# Tuning a nanobody against a HEPN domain

The target is a HEPN domain-containing protein from Eubacteriales, possibly one domain of a longer chain.

Target sequence: MAKTRADRKNYKCAFQKHAHTYDNWKNGSDISRRLLLCYCVECGLKCKIMQDNNIYRTSQADTDLEKVLGTHDFRLLLKAVKHAKVYQFKEFKTEYNEVVTAENFHQVCRYCIEQKKGETDSLNEFEKILKAIAEWLKEEI

Starting nanobody: QVQLVESGGGLVQAEGSLRLSCLVSGDTEYVVYMGWYRQAPGKQREFVARINFAGTIKYADSVRGRFTISKDNSKKTLYLQMGSLQPEDTAVYYCRLGSYGSYWGQGTQVTVSS

Folding the sequences together gives this model.
Amino acid sequence: MAKTRADRKNYKCAFQKHAHTYDNWKNGSDISRRLLLCYCVECGLKCKIMQDNNIYRTSQADTDLEKVLGTHDFRLLLKAVKHAKVYQFKEFKTEYNEVVTAENFHQVCRYCIEQKKGETDSLNEFEKILKAIAEWLKEEI
Amino acid sequence: QVQLVESGGGLVQAEGSLRLSCLVSGDTEYVVYMGWYRQAPGKQREFVARINFAGTIKYADSVRGRFTISKDNSKKTLYLQMGSLQPEDTAVYYCRLGSYGSYWGQGTQVTVSS
């Protein structure tokens, strides 16, 4: 099945539009808000990765870069950008006792999966980190 | 929650100098940048200077060479040293902090006469 291509300009535009919508969030669920932020940060990081590698089109990416541009894993994306701040993504467990990391946090938002009851507010802490990354990206791309 | 309080504004003669301070309080763990913006009467708020968490500094072209941004982490204070001031530098100067949100101070008036 064919996939839609996204180039640097598309990632930048998507970041800006998603950041604007997030910053002006009025109505809607917490999971939708967090999911939008996940895509916002993903698009911004991919834009910066392309910028850092002096490429404009994804067809210019080598095999390793292409894999990075295809991921939702925030840790891999942050490792690939230049000069990113180091963030501690504290692992937590879902209501099903499954571990959530920077790799799969977007799935928790996508599928409305709750964190394990009685623990610290790990969803909000993840969201704070992603918001800080988005603020940084506003100044970098 | 983060709070920003600017000080050091005032009236100064052209070619004079002024130092602005911005005291930061609250949760600073997620700070990614701090900066200064200004807004002259009837104009849009404009960027002046920014320092990020790694110490990288950026200036607006209109102030490069005349203004110096710095910070003192032990005092949680951001500074803007303004030299060679001209009447067009007259504005309300705002401290801005980027973290898990964008935070603004209330502003401090700088007026450069004649």

The site combines a helical stretch of the target, from Glu125 to Glu140, with a loop bearing His83, Ala84, Lys85 and Tyr87. The helical stretch mixes glutamates and lysines with hydrophobic Ile129, Ala132 and Trp136.

All structures and outcomes here come from computation, and none has been measured. Residues are numbered sequentially along each chain, not by an antibody scheme; CDR1, CDR2 and CDR3 are the nanobody's binding loops.

## Trial 1

What do Y30N, V32W and Y33N in CDR1 do to the starting design?

They make a much poorer predicted binder, with no reliable docking. Originally, Tyr30 hydrogen-bonds to target Glu125, Val32 nestles against target Ala132 and Trp136, and Tyr33 hydrogen-bonds to target Glu135. Asparagines may be too short and tryptophan too bulky, but the effects cannot be separated.

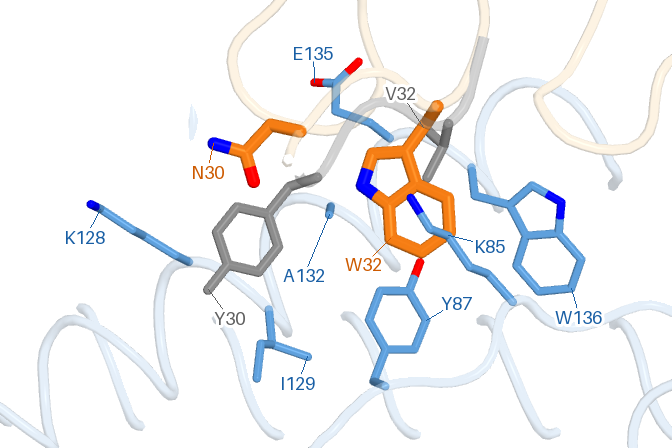
V32W and Y30N overlaid on the earlier pose near target Ile129 and Trp136, with old side chains gray, new ones orange and target residues blue. The close-ups each come from a single predicted structure, whose polar contacts are dashed; the text goes by what most predictions agree on, which may be fewer bonds.

## Trial 2

How does the starting design respond to E29R, T56R and Y100D, one swap in each loop?

It becomes a better predicted binder, and all three swaps carry forward. Arg29 keeps the backbone hydrogen bond to target Lys85, despite nearing the positive Lys128. Arg56 hydrogen-bonds to target His83, where threonine had no lasting contact. Asp100 retains tyrosine's backbone bond to target Lys131 and its contact with Lys128. Its negative charge plausibly suits these lysines, though no swap earns sole credit.

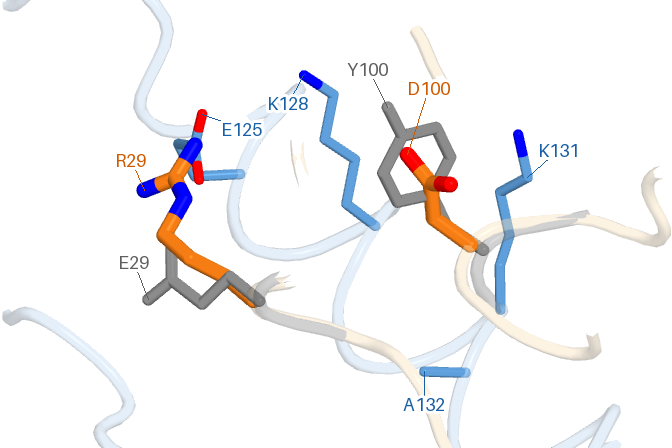
Y100D and E29R beside target Glu125, Lys128 and Lys131.

## Trial 3

What follows from R29H in CDR1 with N52K and R56H in CDR2?

The variant is a far poorer predicted binder than the best design so far, and its placement is uncertain. Histidines shorten both new arginines and largely remove their charge, while lysine lengthens a residue that only grazes target Glu140. Any of these could be responsible.

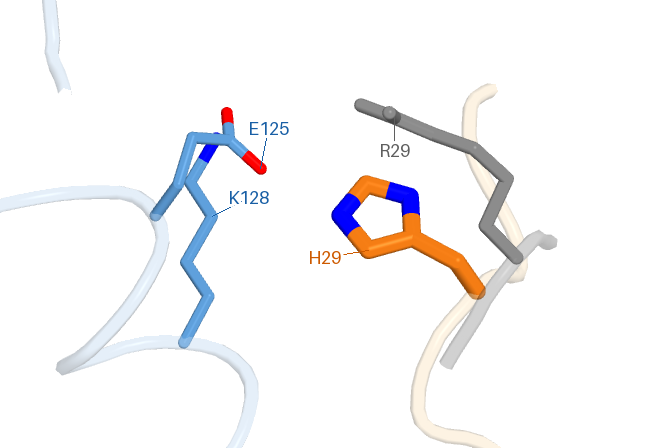
R29H overlaid on the earlier pose near target Glu125 and Lys128.

## Trial 4

How do Y33S, F53T and S99K, spread across the three loops, fare?

A much poorer predicted binder results, with no dependable pose. Tyr33 lies against target Glu135 and Glu139, and Phe53 against target Ala84, Lys85 and Trp136. Small polar replacements probably cannot cover those surfaces, and Lys99 adds positive charge near target Lys131.

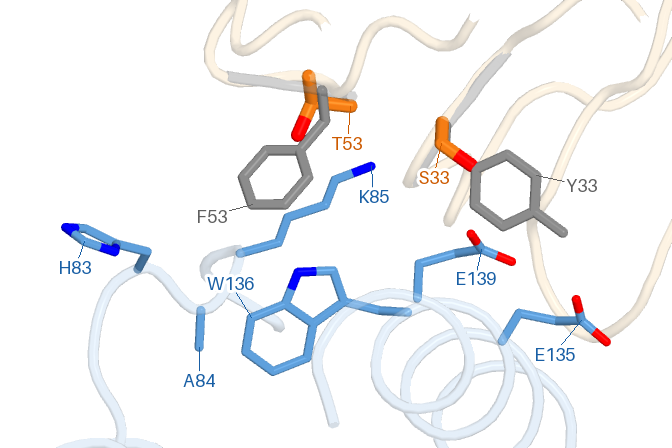
F53T and Y33S overlaid on the earlier pose near target Lys85, Trp136 and Glu139.

## Trial 5

What does G98Y in CDR3 do alone?

It gives a far poorer predicted binder that the model cannot place with confidence. Gly98 only brushes target Glu135, so a large ring here may crowd the interface or restrict the loop.

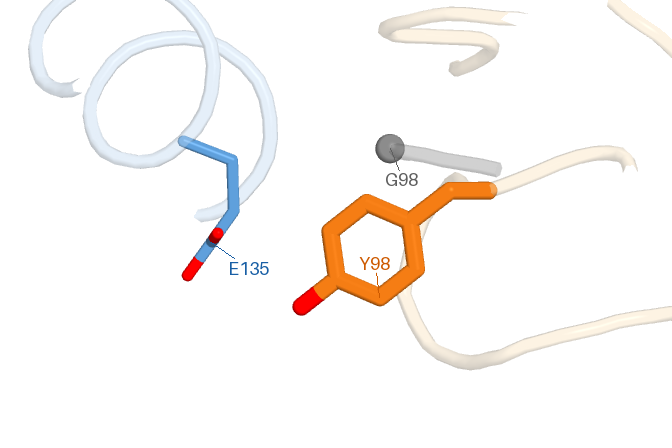
G98Y beside target Glu135.

## Trial 6

What happens when R56A in CDR2 joins G98N and D100W in CDR3?

The result is a poorer predicted binder. Ala56 loses target His83, and Trp100 rests on target Lys128 and Lys131 without the backbone bond. Asn98 hydrogen-bonds to target Glu135 while the binder's Tyr33 loses that partner, suggesting that the new bond merely displaces an old one.

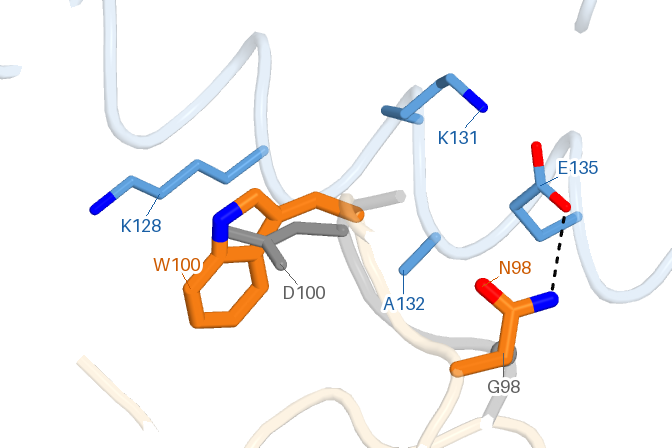
D100W and G98N near target Lys128, Lys131 and Glu135.

## Trial 7

What is the effect of F53G in CDR2?

This single swap yields a much poorer predicted binder, without a trustworthy pose. Glycine removes the ring that bridges the target's loop and Trp136, and loosens the backbone. Phe53 therefore appears to be an anchor.

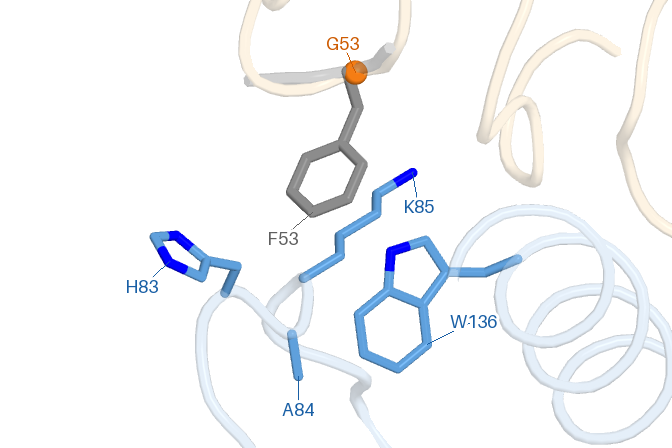
F53G near target Ala84, Lys85 and Trp136.

## Trial 8

How does V31L in CDR1 compare with the best design so far?

It is a far poorer predicted binder, and its docking is uncertain. Val31 bonds to target Lys85 through the backbone, which leucine could also do, so the contacts do not explain the drop.

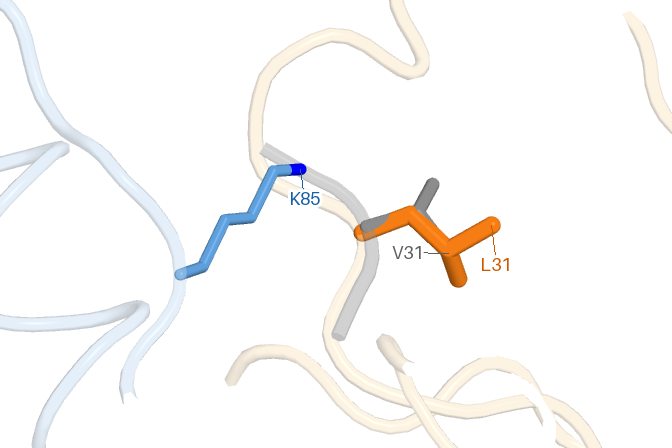
V31L overlaid on the earlier pose beside target Lys85.

## Trial 9

What if V31L comes with M34L in CDR1 and A54D in CDR2?

Together they make a better predicted binder, and all three are kept. Leu31 preserves the backbone bond to target Lys85, and Leu34, like methionine, has no regular contact with the target. Asp54 now skims target His83, while Phe53 loses target Ala84. These shifts hardly explain the gain, but leucine's effect at 31 evidently depends on its company.

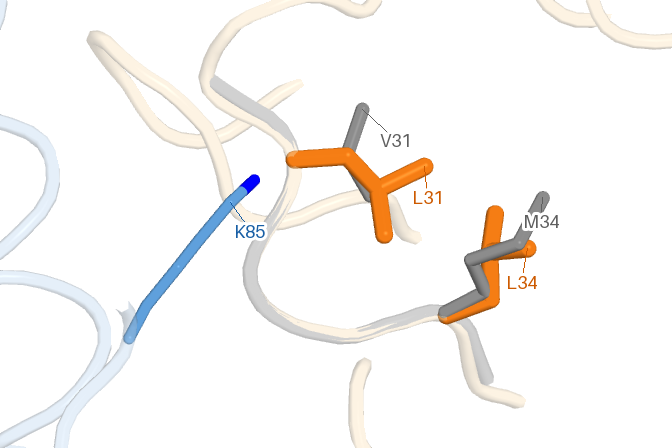
V31L and M34L, with target Lys85.

## Trial 10

Where do the reversals L31V and D54A lead when combined with S102D in CDR3?

They lead to a poorer predicted binder. Val31 still bonds to target Lys85, and Phe53 regains target Ala84, but Ala54 gives up the slight touch on target His83. Asp102 sits near target Glu135, as serine did, and may repel it. Either that or the reversals could be the cause.

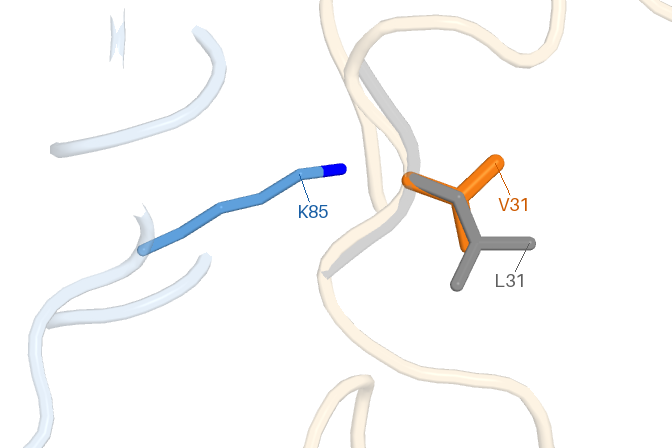
L31V beside target Lys85.

## Trial 11

How does G98Y fare in the best design so far, which now carries Leu31, Leu34 and Asp54?

Again it is a much poorer predicted binder. Unlike glycine, Tyr98 presses against target Glu135 and hydrogen-bonds to it, while Tyr33 loses both of those interactions. Asn98 brought the same exchange, so a side chain here seems to compete with Tyr33.

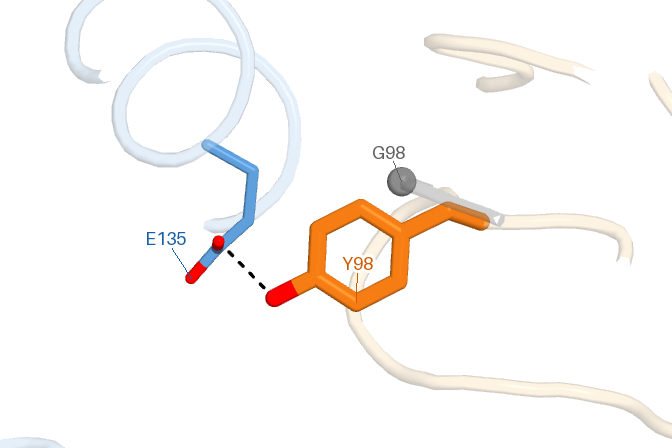
G98Y next to target Glu135.

## Trial 12

What comes of Y33A in CDR1, R50Y in CDR2 and G101K in CDR3?

The design becomes a far poorer predicted binder. Ala33 no longer reaches target Glu135 or Glu139. Tyr50 touches target Glu139 but cannot replace arginine's salt bridge, and Lys101 loses glycine's faint contacts. The backbone bonds from Arg29 and Asp100 also vanish, suggesting a wider loosening.

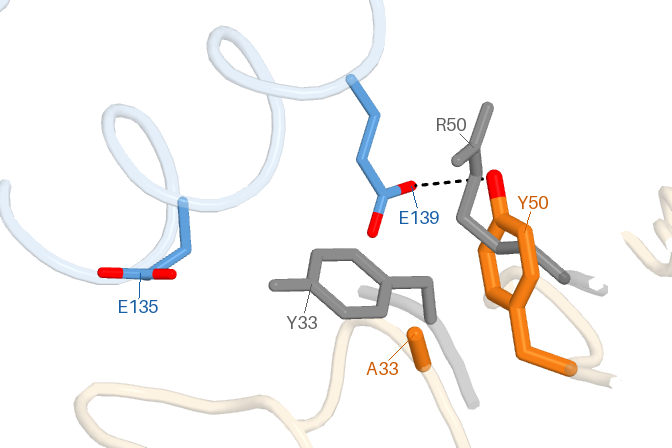
R50Y and Y33A near target Glu135 and Glu139.

## Trial 13

What about R50K in CDR2 with S99T and S102G in CDR3?

These chemically modest swaps give a much poorer predicted binder. Lys50 keeps the salt bridge to target Glu139 but not arginine's close packing, and the binder's Arg96 loses its own bridge to that glutamate. Thr99 and Gly102 shed only marginal contacts. Charge alone may be insufficient at 50, although the CDR3 swaps could contribute.

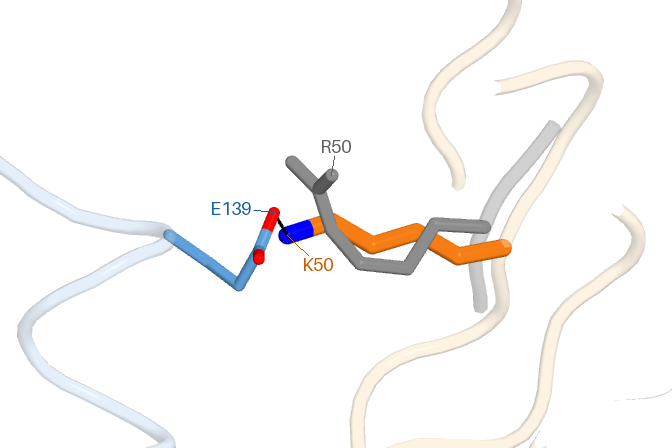
R50K beside target Glu139.

## Trial 14

What do Y30G and V32A in CDR1 do alongside F53V in CDR2?

They produce a far poorer predicted binder with no settled pose. All three shrink side chains that meet the target: Tyr30 at Lys128 and Ile129, Val32 at Ala132 and Trp136, and Phe53 at Lys85. Lost packing is the likely cause.

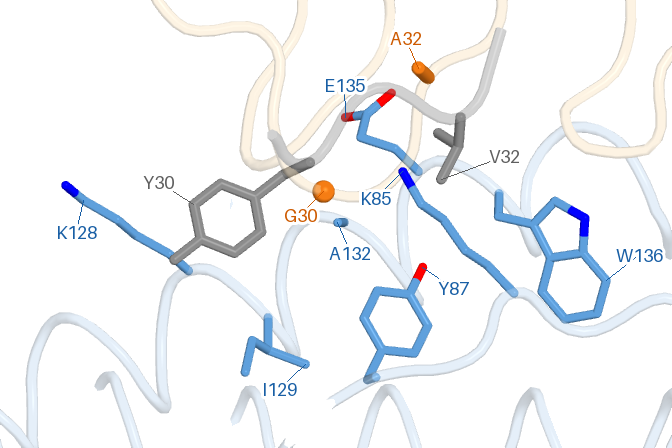
V32A and Y30G overlaid on the earlier pose near target Ile129, Ala132 and Trp136.

## Trial 15

How does N52S in CDR2 change the best design so far?

It makes a better predicted binder and is retained. Asn52 has by now formed a hydrogen bond to target Glu140, which serine gives up. However, Arg50 gains one to the backbone of target Glu139. The smaller side chain may let its neighbours settle more favorably.

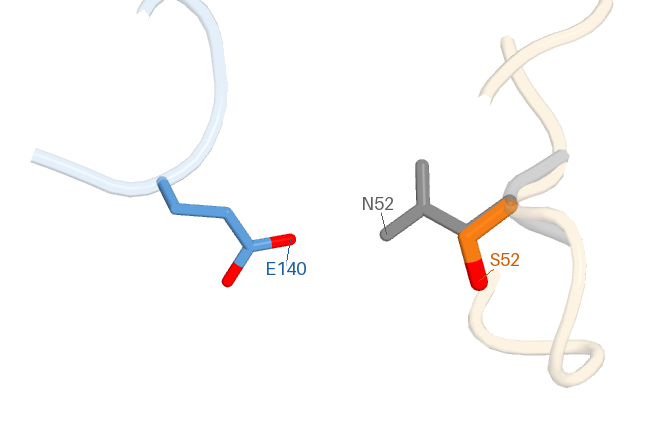
N52S near target Glu140.

## Trial 16

What results from R50T in CDR2 with D100H and G101P in CDR3?

This is a much poorer predicted binder, lacking a credible pose. Threonine cannot reproduce Arg50's salt bridge to target Glu139, histidine removes the negative charge near target Lys128, and proline may distort the backbone beside the bond to target Lys131. Their separate effects are unknown.

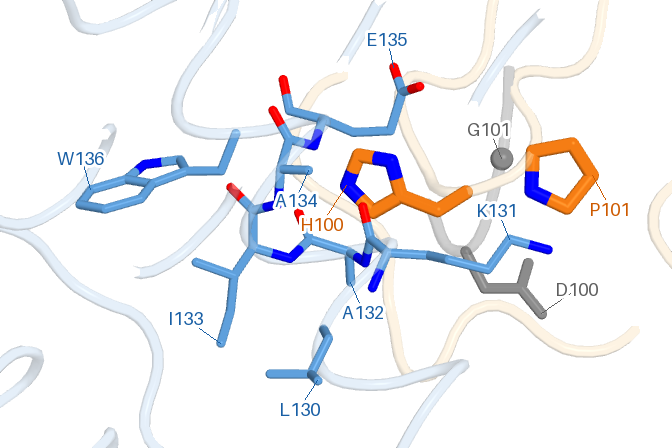
D100H and G101P overlaid on the earlier pose near target Lys131 and Glu135.

## What this target wants from a binder

The best design overall comes from trial 15 and carries E29R, V31L, M34L, N52S, A54D, T56R and Y100D. It is a far better predicted binder than the start, with a confidently modelled interface.

Final sequence: QVQLVESGGGLVQAEGSLRLSCLVSGDTRYLVYLGWYRQAPGKQREFVARISFDGRIKYADSVRGRFTISKDNSKKTLYLQMGSLQPEDTAVYYCRLGSDGSYWGQGTQVTVSS

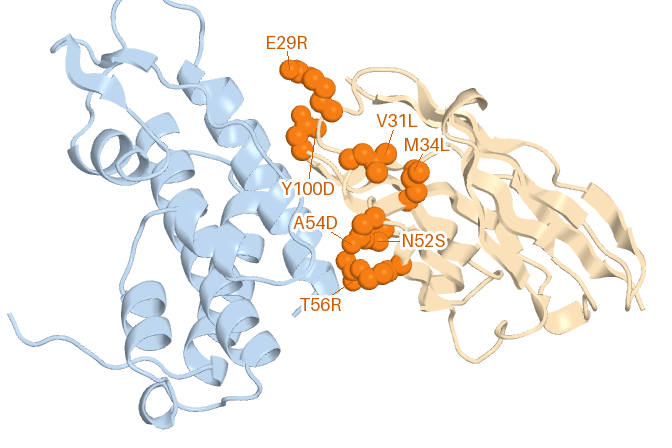
The final complex, with the target pale blue, the binder pale orange and side chains that differ from the start as orange spheres.

The predictions favor a core of aromatic and compact hydrophobic side chains. In the final model, Tyr30 covers target Lys128 and Ile129, Val32 and Tyr33 meet target Trp136, and Phe53 leans on target Lys85. Tyr33 now hydrogen-bonds to target Glu140 instead of Glu135. Of these positions, only 53 is tested alone.

Around that core, they favor arginines facing the target's glutamates: Arg29 with Glu125, Arg50 with Glu139, Arg56 with Glu140, and Arg96 with Glu135 and Glu139. Backbone bonds link binder positions 29 and 31 to target Lys85, and Asp100 to target Lys131. Serine is preferred to asparagine at 52, and glycine at 98.

The predictions argue against shrinking the core aromatics, replacing Arg50, adding bulk at 98, or introducing Leu31 without its accompanying swaps.